Our target was an Hpt domain-containing protein from Lachnospiraceae: MTEEMKRELEQAGIRTEQALERFMGNEMLLERFLKKFLDDPNYGKLMKAMEEGDPKRAFEAAHTLKGVAGNLSMEPLMDAAGRITEALRKDRWEEAEALKPRIRAVYEETAGALKRIF

Our starting binder was a nanobody of 126 residues: QVQLVESGGGLVQAGGSLRLSCAASGRTSSIFLIGWFRQAPGKEREIVGAIMWNNGLTYYADSVRGRVTISRDYAQNTVYLQMNSLKPEDTAVYYCAALSLDDPGATLKAGSYAYWGQGTQVTVSS

The two are predicted to dock like this:
Amino acid sequence: MTEEMKRELEQAGIRTEQALERFMGNEMLLERFLKKFLDDPNYGKLMKAMEEGDPKRAFEAAHTLKGVAGNLSMEPLMDAAGRITEALRKDRWEEAEALKPRIRAVYEETAGALKRIF
Amino acid sequence: QVQLVESGGGLVQAGGSLRLSCAASGRTSSIFLIGWFRQAPGKEREIVGAIMWNNGLTYYADSVRGRVTISRDYAQNTVYLQMNSLKPEDTAVYYCAALSLDDPGATLKAGSYAYWGQGTQVTVSS
Repeated sequence: MTEEMKRELEQAGIRTEQALERFMGNEMLLERFLKKFLDDPNYGKLMKAMEEGDPKRAFEAAHTLKGVAGNLSMEPLMDAAGRITEALRKDRWEEAEALKPRIRAVYEETAGALKRIF
Repeated sequence: QVQLVESGGGLVQAGGSLRLSCAASGRTSSIFLIGWFRQAPGKEREIVGAIMWNNGLTYYADSVRGRVTISRDYAQNTVYLQMNSLKPEDTAVYYCAALSLDDPGATLKAGSYAYWGQGTQVTVSS
């Protein structure tokens, strides 16, 4: 991973030093996982479940997205997905709906950075 | 909670092949990685490789690179470890383990994995 790539990831909120520690300093492995995140279906599943009014599928997608983001040290995305997860756990649908613009903005920023780098 | 059950171990001649299975059940949606570990007599558990549960991305330790393949059967919630060109040094108890989405940790260290199978013995004779 180049220094330019690390700076761009960090500008998008990805904690690169922490992520490298999770992968035992293996930069090539971390890069493979970050690139593969662009194929992760859970953001799309979350948006579709919320459009269809399906709280159970929305919870599952948000919870999975939170966990994937957390394991890759994508802190803004983990936080945004976590807030939706907790709203849905409490059966507060309107609160979850109100959080959609935030997770969309954070997801687009995170995925956008990954697309530019990889 | 996640339950893991290994199978497919046994005795094999050097140069032979063996396929291990890891059947996952319970809250499998909470799995981030399935790791294959092995422990030879008198040694610590070491990673053999891992597979990312939801997308199939794989990692292999240098000691087995080119000789093993990890794959997943999504319909059966089962992960396979295909081992080829087996050597006596591959003799060990093989474990599958799950790294949870809820407890991020070091992806290649046994201590970060919350759920473990019972293990299956692989013995490679010369």

The site was mostly helical, with the target's hydrophobic F23, M24, L29, F33 and V68 accompanied by charged residues such as E21, R22, R32 and K36. I'll number each chain sequentially, without an antibody scheme, and compare each variant with the incumbent, the best design up to that point. Every structure and every change in binding was computed, not measured.

Let's begin with S29N/D102E. The binder's S29, in CDR1, grazed target T64, while D102, in CDR3, hydrogen-bonded to target H63. With these replacements, the binder was predicted to hold the target about as firmly. N29 still grazed T64, E102 rested against H63 without the bond, and binder L101 gained a backbone hydrogen bond to target N71. These small changes may have offset one another, and the incumbent stayed.

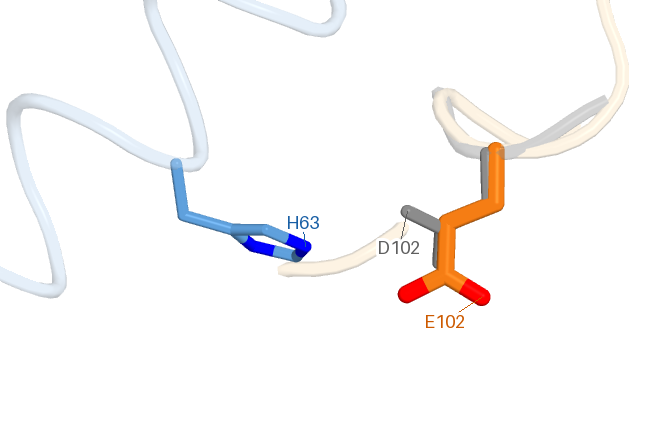
D102E is shown beside target H63, with the old side chain in gray, the new one in orange and the target in blue. Throughout, dashed lines are the polar contacts of just the one model drawn; the description keeps to bonds found in a majority of the models.

In F32Q/L57I, the binder's F32, in CDR1, had lain against target F33 and N71, and its L57, in CDR2, against target R32, F33 and K36. The pair greatly weakened predicted binding. No reliable pose emerged, so there were no new contacts to inspect. Polar glutamine or isoleucine's earlier branch may have suited the surface around target F33 poorly.

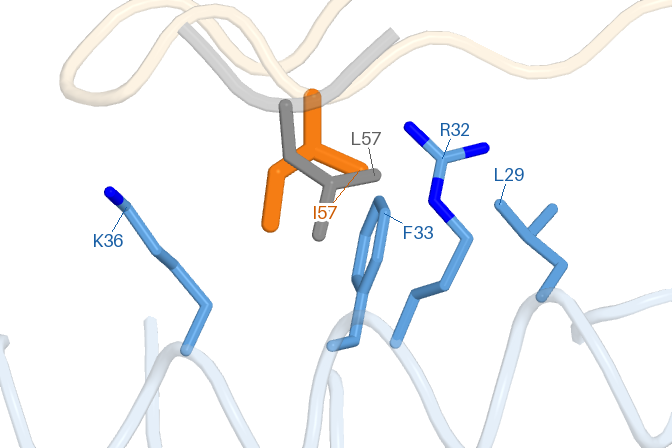
L57I is shown with target L29, R32, F33 and K36.

L57W/A106F replaced that same leucine, along with a CDR3 alanine that brushed target E21, R22 and M24. This variant appeared strongly detrimental to modelled binding. Both rings found partners: W57 added target L29 to the leucine's contacts, and F106 leaned on target E21 and R22. But binder F32 shifted from target F33 to V68, binder L33 also left F33, and binder T58 lost its backbone hydrogen bond to target R32. The added bulk probably displaced its neighbours.

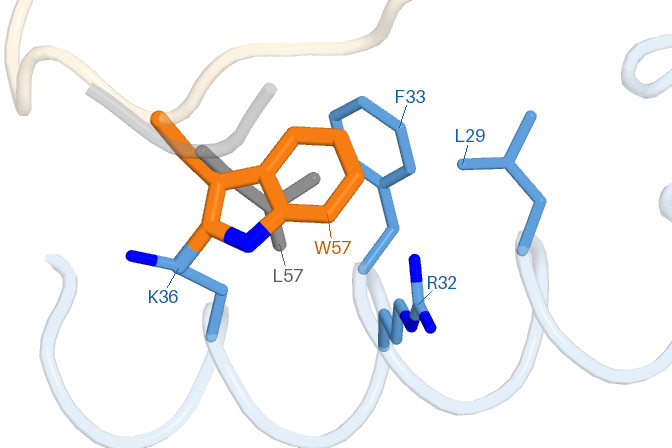
L57W appears among target L29, R32, F33 and K36.

R27H changed a CDR1 arginine that only skimmed target H63. Carrying it, the binder was essentially unchanged from the incumbent in predicted binding. The histidine made no lasting contact with the target, suggesting that this peripheral position contributed little, and it was not kept.

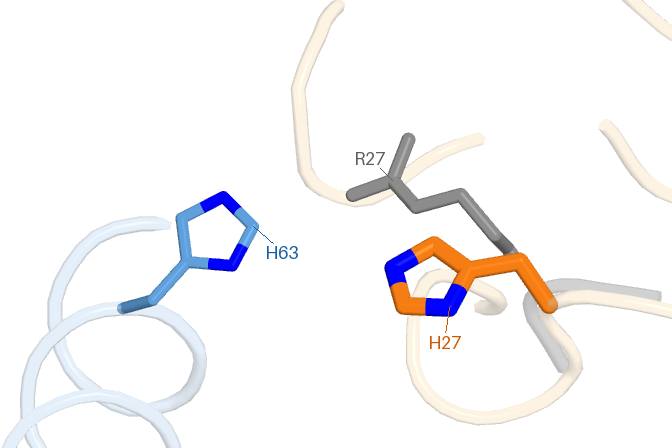
R27H is shown with target H63.

L101E changed a CDR3 leucine seated against target T64, G67 and V68. With glutamate there, the binder was expected to hold the target far less firmly, and it could not be placed with confidence. A glycine such as G67 leaves room on a helix for a partner's side chain, and burying a charge in that space was probably costly.

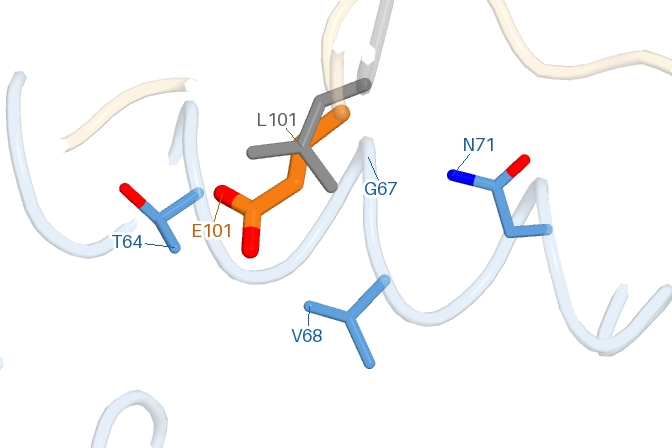
L101E is shown with target T64, G67, V68 and N71.

Now consider T107I, also in CDR3. The threonine touched target F23 and made two hydrogen bonds to the backbone of target R22, one from its own backbone and one from its side chain. The replacement improved predicted binding, and this variant became the incumbent. Isoleucine gave up the side-chain bond, kept the other contacts and reached target F33. Covering both aromatic rings with a nonpolar group was apparently worth more than the hydroxyl's bond.

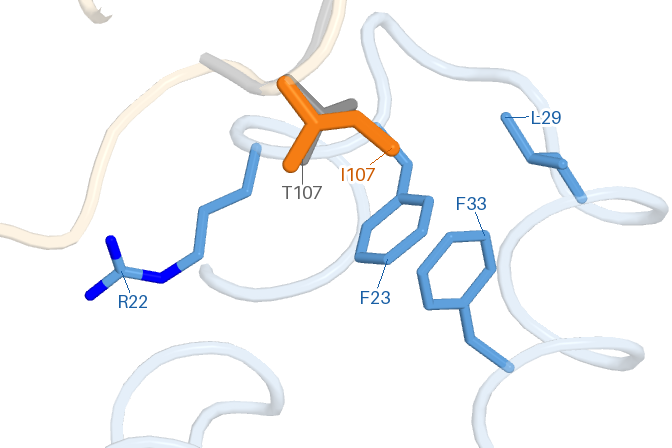
T107I appears with target R22, F23, L29 and F33.

On that background came N55G/L101V. The binder's N55, in CDR2, rested on target K36, and L101 spanned target T64, G67 and V68. The pair appeared detrimental to computed binding. G55 made a backbone hydrogen bond to K36, and binder F32 picked up V68, but V101 retained only G67. Valine may have been too short, although glycine's flexibility could also have contributed.

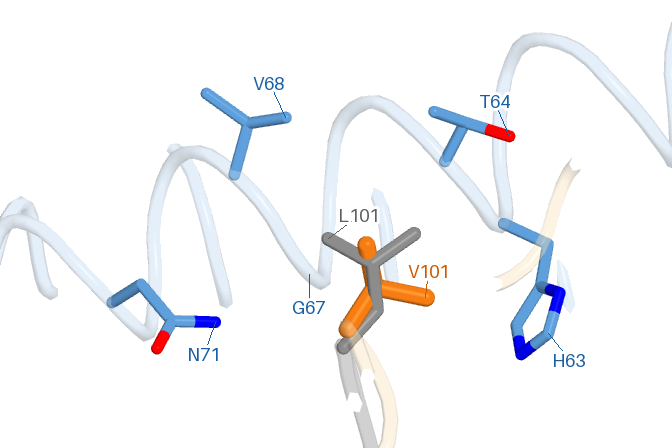
L101V is shown with target H63, T64, G67, V68 and N71.

L101Q/D102F replaced the same leucine and the neighbouring aspartate that bonded to target H63. Carrying both, the binder was severely impaired in predicted binding relative to the incumbent. It had no trustworthy pose, so contacts could not explain the result, though a polar amide was plausibly a poor substitute for leucine.

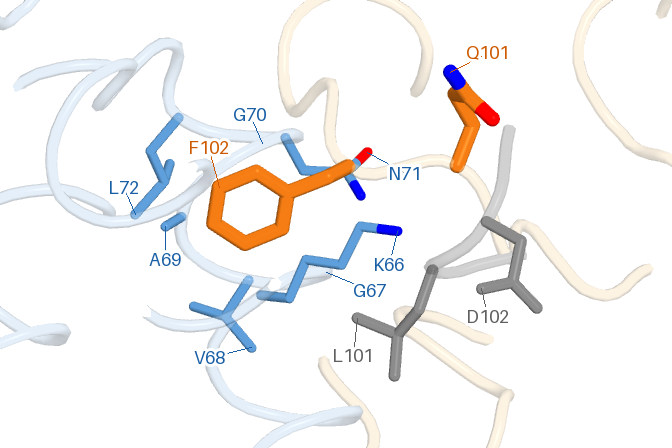
L101Q/D102F is laid onto the earlier design's pose, beside target residues K66 through L72.

F32L/L101F exchanged two of the binder's hydrophobic side chains: the phenylalanine on target F33 and N71, and the leucine on target T64, G67 and V68. With this swap, the binder was modelled as holding the target much less firmly. L32 kept N71 but lost F33, while F101 gained target H63 and lost V68. Each had surrendered a hydrophobic partner, suggesting that shape mattered as well as greasiness.

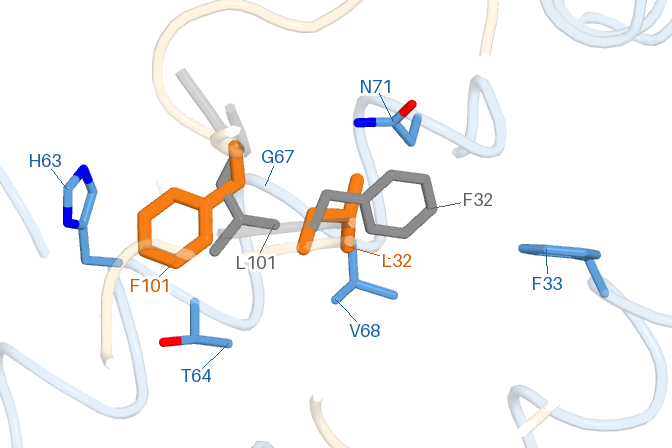
F32L/L101F is shown with target F33, H63, T64, G67, V68 and N71.

In N54I/S100A, the CDR2 asparagine had lightly brushed target D40, N42, T64 and V68, and the CDR3 serine had grazed target N71. The pair improved computed binding, and both joined T107I in the incumbent. I54 settled against target P41, while A100 still only grazed N71. Elsewhere, binder L101 gained a backbone hydrogen bond to N71, and target R22 came to rest against binder P104 instead of A106. A nonpolar contact with the proline ring could explain the gain, but so could a subtle adjustment of CDR3.

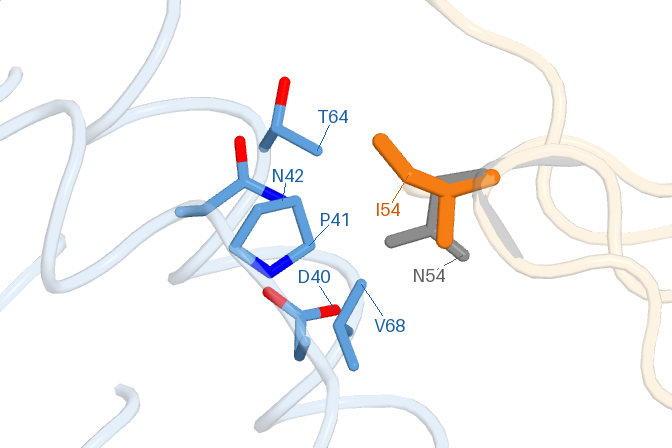
N54I appears with target D40, P41, N42, T64 and V68.

L57E/L101M changed two binder leucines, one lying on target R32, F33 and K36, the other on target T64, G67 and V68 with its backbone bonded to N71. The combination appeared highly detrimental to predicted binding and yielded no dependable pose. You might expect glutamate to suit the arginine and lysine, but leucine may have been using their hydrocarbon stems and the ring of F33. Methionine's share of the loss could not be separated.

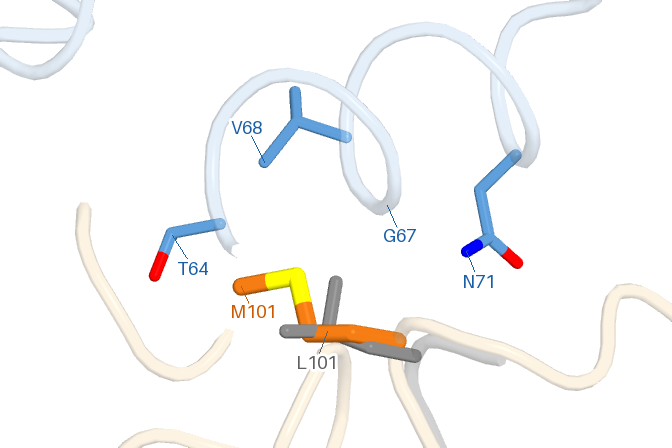
L101M is shown with target T64, G67, V68 and N71.

In N55T/A106Y, the binder's asparagine had rested on target K36, and its alanine had scarcely reached target R22 and M24. Carrying these replacements, the binder was improved in predicted binding, and both entered the incumbent. T55 kept the K36 contact, while Y106 lay across target E21, R22 and M24 and hydrogen-bonded to E21. A broad ring with a polar tip seemed well suited to this partly charged patch, although tyrosine was never tested alone.

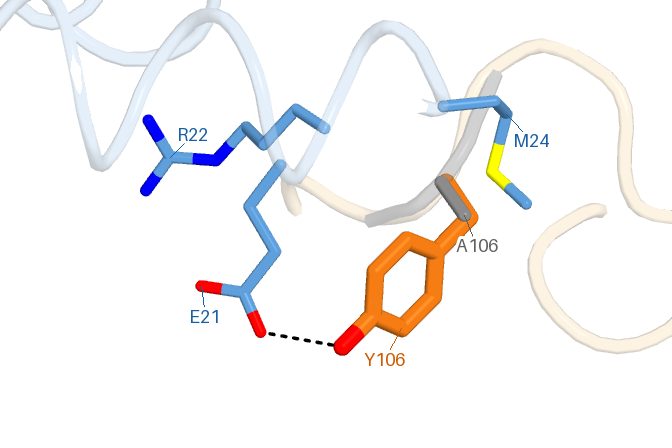
A106Y is shown beside target E21, R22 and M24.

Y59H/L108H replaced a CDR2 tyrosine touching target L29 and a CDR3 leucine touching target M24 and L29. With the two histidines, the binder was predicted to hold the target less firmly. H59 contacted both target residues, but H108 kept only M24. Other contacts formed, while binder I54, P104 and Y106 lost target P41, R22 and M24, respectively. The more polar histidines may have covered this hydrophobic patch less well and shifted the fit.

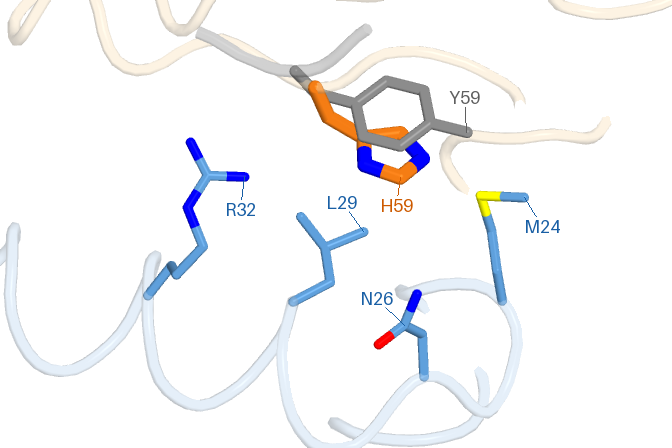
Y59H appears with target M24, N26, L29 and R32.

P104D changed the CDR3 proline that sat against target R22 and N71. It sharply weakened modelled binding, leaving no convincing pose. Proline may have held the loop in shape while supplying a nonpolar surface, and aspartate would do neither.

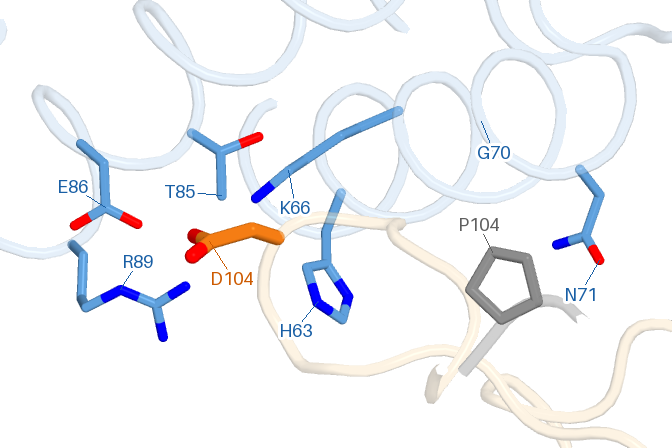
P104D is laid onto the earlier design's pose, with target H63, K66, G70, N71, T85, E86 and R89.

In L101Y/Y106K, the binder's leucine had covered target T64, G67 and V68 and bonded to N71, while its tyrosine had engaged target E21, R22 and M24. The pair appeared very detrimental to computed binding. Y101 preserved the leucine's contacts, but K106 kept only M24, and binder I107 lost target L29 and F33. Either losing the ring at 106 or adding bulk at 101 could have unsettled CDR3.

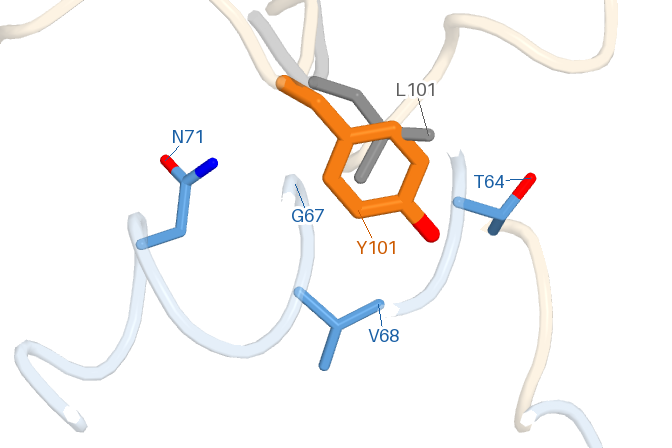
L101Y is shown with target T64, G67, V68 and N71.

The best design therefore carried N54I/N55T/S100A/A106Y/T107I. Its interface was confidently modelled, and it was predicted to bind far better than the starting nanobody. Here is its sequence: QVQLVESGGGLVQAGGSLRLSCAASGRTSSIFLIGWFRQAPGKEREIVGAIMWITGLTYYADSVRGRVTISRDYAQNTVYLQMNSLKPEDTAVYYCAALALDDPGYILKAGSYAYWGQGTQVTVSS

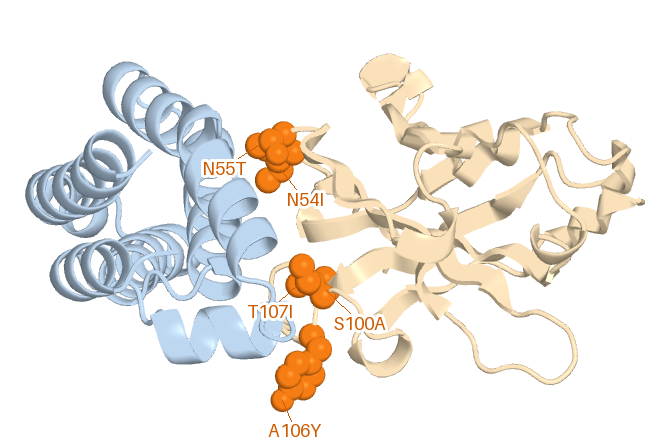
The whole final complex is shown with the target in pale blue, the binder in pale orange and the side chains that differ from the start as orange spheres.

So what did this target want from a binder? The predictions favored closely fitted hydrophobic coverage: binder F32, L33, M52, L57 and I107 around target F33, and binder Y59 and L108 on target L29. In CDR3 they also favored leucine at 101, over target G67, and proline at 104. Backbone hydrogen bonds from binder T58, L101 and I107 accompanied that packing. Isoleucine at 54 and tyrosine at 106 extended the interface, though their predicted gains came jointly with A100 and T55.

The clearest things to avoid were negative charges at binder positions 101 and 104. Every variant that altered F32, L57 or L101 lost predicted binding, even with another hydrophobic residue, as did the one with histidines at 59 and 108, although most of that evidence came from paired replacements. Overall, the predictions favored preserving those fitted side chains and adding nonpolar or aromatic contact beside them.